# A nanobody against Rhizobium radiobacter acyl carrier protein

Target, acyl carrier protein: MNTPDINGAIQNILVEHLYVECKPEDIGLSDSLRADLGVDSLGFVELKEQVEKTFGIVIPDSDFTPDNFATVETVAKLVTKKLGEN

Starting nanobody, numbered sequentially along the chain: QVQLVESGGGLVQTGGSLRLSCAASGRLDGVKRIGWFRQAPGKEREFVSSIPLTIDFTFYANSVKGRFTISRDNAKNTVYLQMNSLKAEDTAVYYCAAIELAPRRGGGYVKIVYWGQGTQVTVSS

All structures and binding effects here are computed rather than measured, and may be mistaken.

## Design 1

With I99→V/I112→F, predicted affinity decreases. In the nanobody's CDR3, I99 only grazes target G56, and I112 has no stable contact. The variant cannot be placed confidently, and such sparse contacts do not explain the loss. The starting nanobody remains the parent sequence.

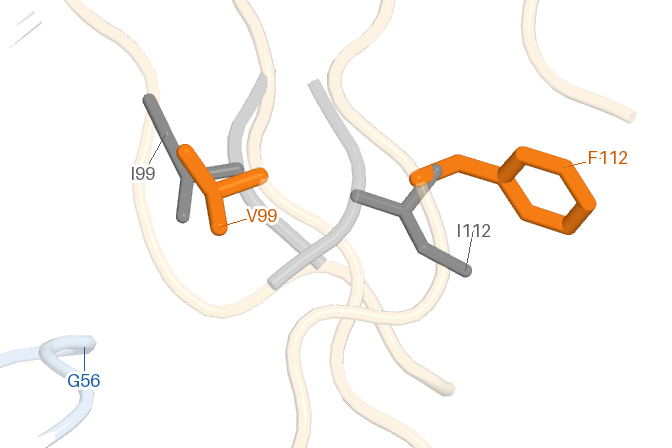
I99→V/I112→F overlaid on the parent pose near target G56, with old side chains gray, new ones orange and target residues blue. Dashes in these pictures mark polar contacts in a single prediction; some don't hold up in repeat predictions, and the text doesn't count them.

## Design 2

The calculation disfavors P52→A/Y109→L/V110→G. Nanobody Y109 rests against target E52 and K53, whereas P52 and V110 lie at the margin of the interface. Removing the ring may cost packing, and glycine may loosen CDR3, but the variant's pose is uncertain.

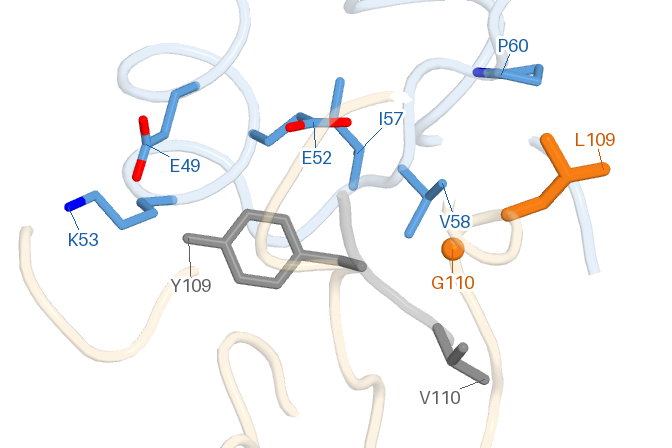
Y109→L/V110→G overlaid on the parent pose, with target E52, K53 and V58.

## Design 3

Predicted affinity increases greatly with P52→T/T54→A/Y109→M. In CDR2, P52 only brushes target T54, but the new threonine packs against target F55. Nanobody position 54 stays peripheral. M109 keeps target E52 and gives up K53, while framework F47 loses target G84. The new packing against an aromatic side chain may help, although no substitution is isolated. All three enter the parent sequence.

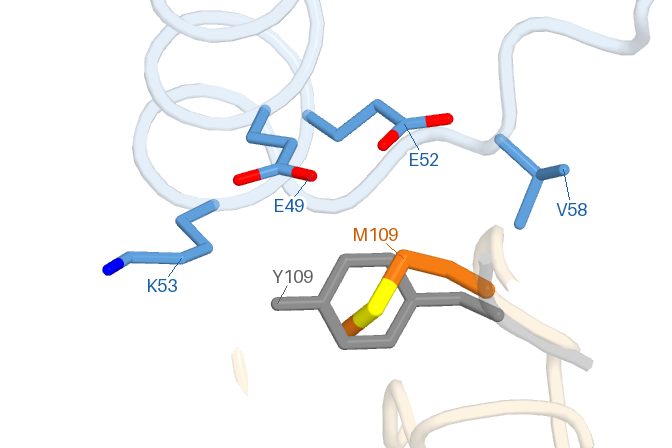
Y109→M beside target E49, E52, K53 and V58.

## Design 4

The predicted effect of K32→Q/I99→V is negative. Q32 in CDR1 lies against target G56 as lysine does, and V99 still grazes it. The contacts offer no explanation, though losing a positive charge near an acidic target could matter.

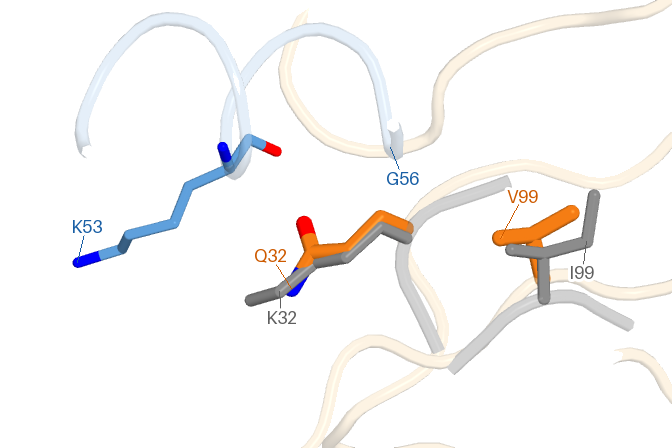
K32→Q/I99→V near target K53 and G56.

## Design 5

L101→E/G108→H is strongly disfavored by the calculation. In CDR3, L101 covers target E52, G56 and I57, while G108 just reaches target K48. No reliable pose emerges. Glutamate would bring a negative charge beside target E52 and the nonpolar I57, a plausible penalty, though the histidine may also contribute.

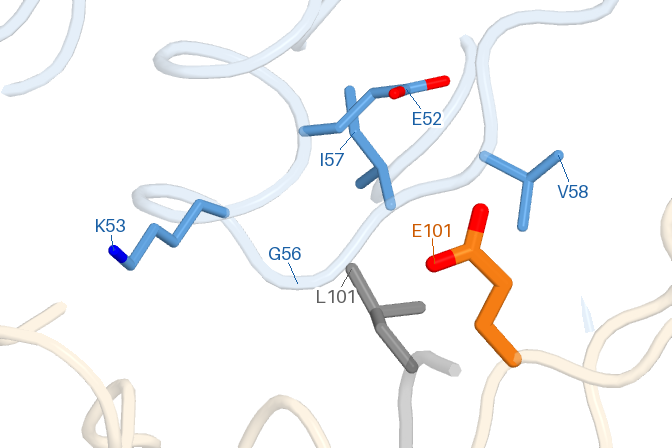
L101→E among target E52, G56 and I57.

## Design 6

D56→E/L101→V is favored by the calculation. Nanobody residue 56 skims target T3 in either form. The shorter V101 retains target G56 and I57 but releases E52. Elsewhere, nanobody F47 regains target G84 and M109 reaches target E49, suggesting that a compact hydrophobic residue at 101 may let other parts settle closer. Both substitutions join the parent sequence.

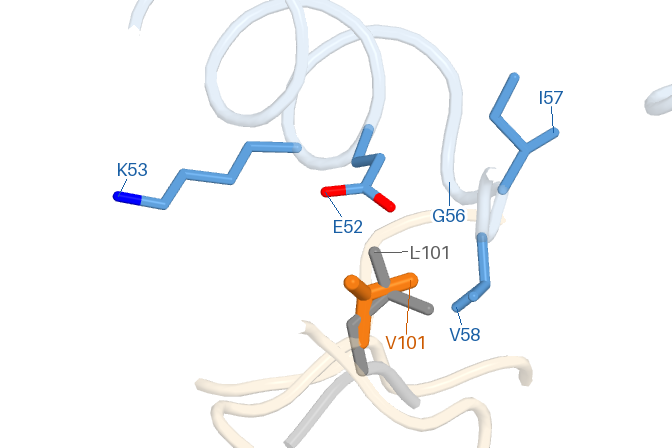
L101→V with target E52, G56 and I57.

## Design 7

Predicted affinity decreases sharply with T52→P/M109→F. In the parent, T52 meets target F55, and M109 lies along target E49, E52 and K53. Restoring proline may forfeit the first contact, and a rigid ring may follow the helix less well than methionine. Without a dependable pose, both remain inferences.

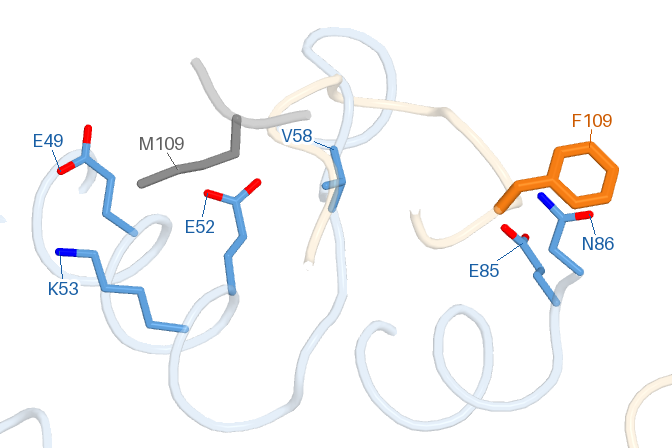
M109→F superimposed on the parent pose, beside target E49, E52 and K53.

## Design 8

For R33→H/I55→T, the predicted effect is strongly negative. R33 in CDR1 hydrogen-bonds to the backbone of target F55 and G56 and packs against G56 and L83. I55 in CDR2 contacts target T54 and F55. The variant's placement is uncertain, but histidine probably lacks the reach for those bonds, and threonine offers less nonpolar surface.

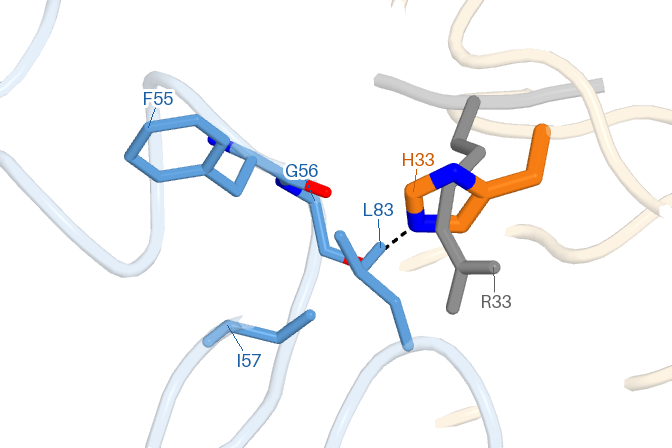
R33→H near target F55, G56 and L83.

## Design 9

The calculation weighs heavily against F57→L/F59→Y. In CDR2, F57 spans target D5, I6, F55 and L83, and F59 sits against target T80 and L83. Leucine may cover this largely hydrophobic patch less fully, while tyrosine adds a hydroxyl that could be costly to bury. No trustworthy pose is available to check either idea.

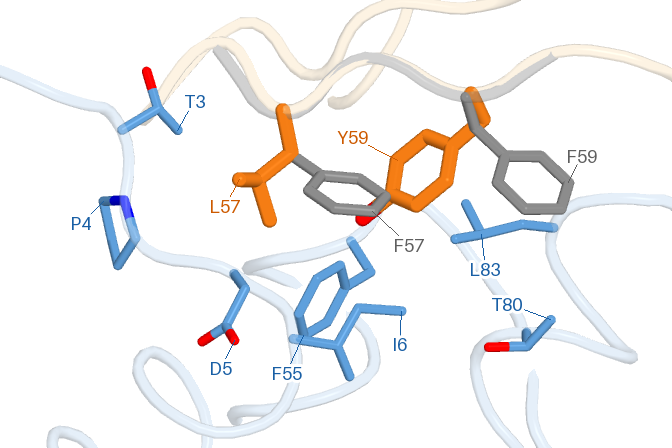
F57→L/F59→Y overlaid on the parent pose, with target I6, F55, T80 and L83.

## Design 10

K32→R/V101→R brings a large decrease in predicted affinity. Nanobody K32 and V101 both rest on target G56, and V101 also touches target I57. The pose becomes uncertain. Glycine allows a close approach to the backbone, so two bulky, charged groups may crowd this spot despite the acidic residues nearby.

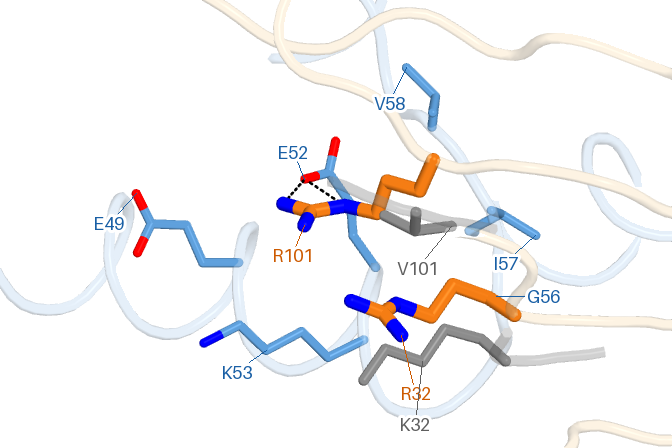
K32→R/V101→R around target E52, G56 and I57.

## Design 11

T52→L/M109→L has a strongly negative predicted effect. L52 keeps target F55 and adds target M1, while L109 keeps target E52 and K53 but loses E49. The pose shifts: nanobody F57 and F59 also meet target M1, and nanobody T58 forms a backbone hydrogen bond with it. Meanwhile, nanobody I55 leaves target T54 and F55, and F57 leaves target I6. Contacts with a probably mobile terminus seem a poor exchange for packing on the helices.

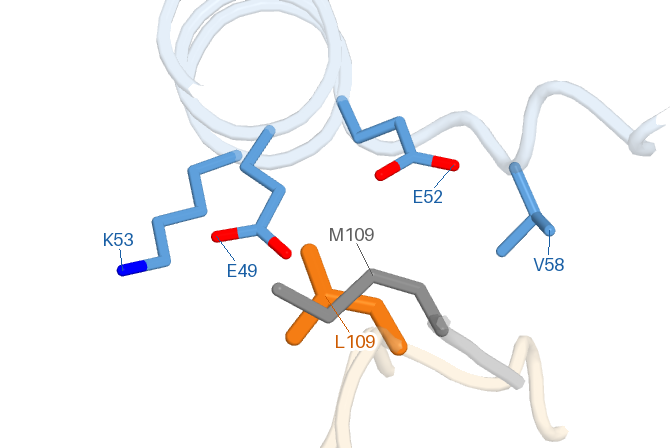
M109→L alongside target E49, E52 and K53.

## Design 12

Predicted affinity decreases markedly with R33→I/I55→V, and the pose is unreliable. An isoleucine side chain cannot supply the hydrogen bonds that R33 makes to the target backbone. Valine also shortens the side chain facing target T54 and F55. As in design 8, the two positions' effects cannot be separated.

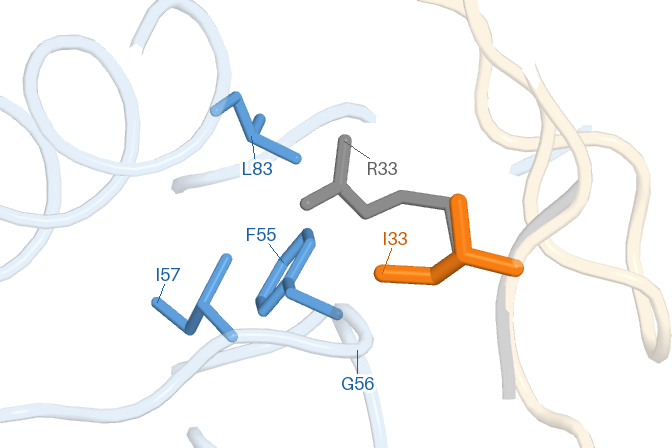
R33→I placed on the parent pose, near target F55, G56 and L83.

## Design 13

I55→F/V110→T is heavily disfavored by the calculation. The new ring keeps target T54 but trades target F55 for P4, while nanobody residue 110 still only brushes target V58. Nanobody F57 gains target P4 and A9 but loses L83, and F59 loses target T80. The extra bulk may draw CDR2 away from the target's last helix.

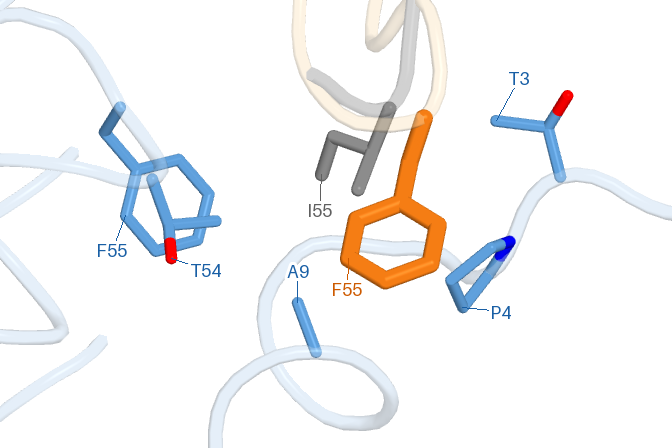
I55→F with target P4, T54 and F55.

## Design 14

The predicted effect of F57→S/F59→Y is strongly negative, with no confident placement. Small, polar serine would probably expose much of the target surface that F57 covers, including I6, F55 and L83. Because F59→Y also appears in design 9, it could account for part of both losses.

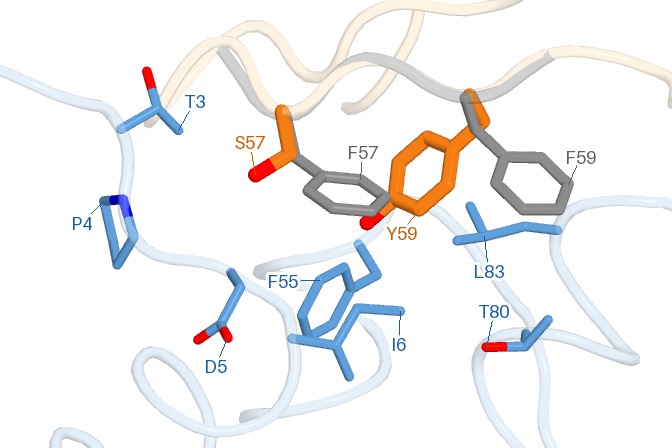
F57→S/F59→Y superimposed on the parent pose, with target I6, F55, T80 and L83.

## Design 15

With E56→D/R104→A, predicted affinity increases. Returning nanobody residue 56 to aspartate removes a faint contact with target T3, and CDR3 residue 104 makes no lasting contact in either form. Direct contacts do not explain the gain, which might reflect loop conformation. Both substitutions are kept in the parent sequence.

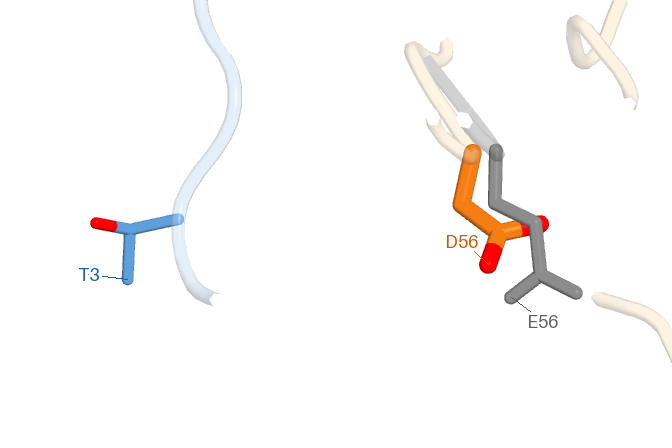
E56→D near target T3.

## Design 16

On the new parent, K32→Q/I99→V causes a large decrease in predicted affinity. Lysine and glutamine both lie against target K53 and G56, and nanobody residue 99 still grazes G56. As in design 4, the contacts leave the penalty unexplained.

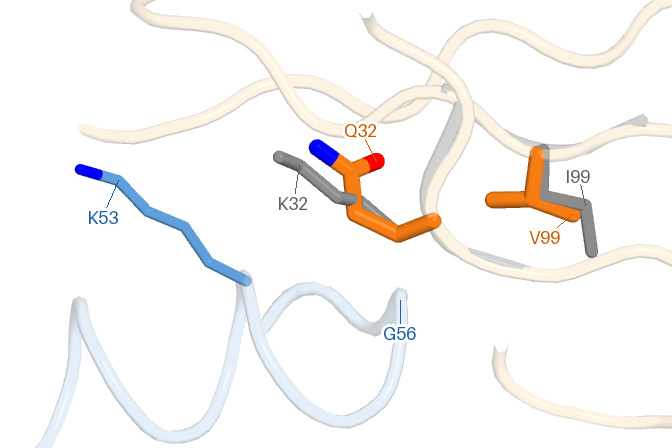
K32→Q/I99→V beside target K53 and G56.

## Design 17

The calculation strongly disfavors I99→V/V101→L. L101 meets target E52 and G56 just as valine does, and V99 remains marginal. However, nanobody K32 loses target K53, F47 loses target G84, and M109 loses target E49. The last two losses reverse the gains of design 6, suggesting that leucine holds the surfaces apart, although I99→V may share responsibility.

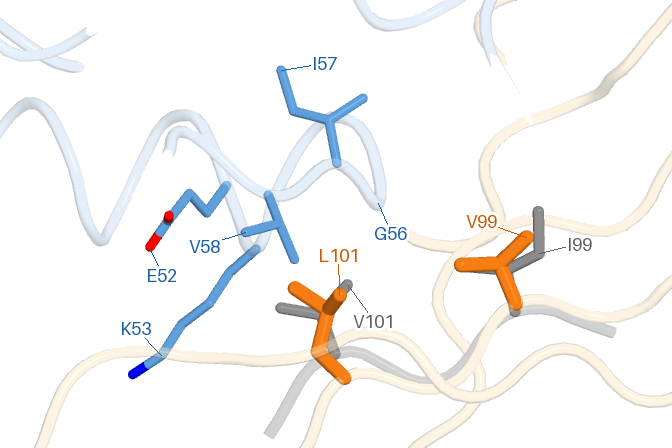
I99→V/V101→L with target E52, K53 and G56.

## What the predictions favor

Design 15 is the best overall, carrying P52→T/T54→A/L101→V/R104→A/Y109→M. Its predicted affinity is far above that of the starting nanobody, and its interface is modelled with confidence.

Final sequence: QVQLVESGGGLVQTGGSLRLSCAASGRLDGVKRIGWFRQAPGKEREFVSSITLAIDFTFYANSVKGRFTISRDNAKNTVYLQMNSLKAEDTAVYYCAAIEVAPARGGGMVKIVYWGQGTQVTVSS

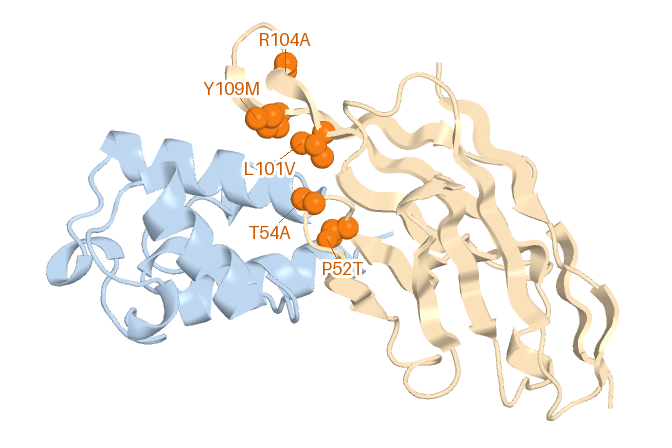
The final complex, with the target pale blue, the nanobody pale orange and side chains that differ from the start as orange spheres.

The predictions favor nonpolar cover for the target patch formed by I6, F55, T80 and L83. Nanobody F57 and F59 supply aromatic rings there, while the smaller T52 and I55 meet target F55. The target backbone at F55 and G56 appears to want a long hydrogen-bond donor, provided by nanobody R33.

Around target G56, the calculation prefers lysine at nanobody position 32, isoleucine at 99 and a compact valine at 101. Flexible M109 suits the helical stretch bearing target E49, E52 and K53. Framework F37 and F47 hold the target's C-terminal end, and K111 rests on target V58. Alanine is accommodated at the nanobody's peripheral positions 54 and 104.

Since substitutions are always tested in combination, the cautions for the nanobody are inferences. The predictions argue against charge at 101, bulky residues at 52 or 55, shortening 55 or 99, and replacing R33, M109 or the phenylalanine pair. They also disfavor trading packing on the target's helices for new contacts at its N-terminus.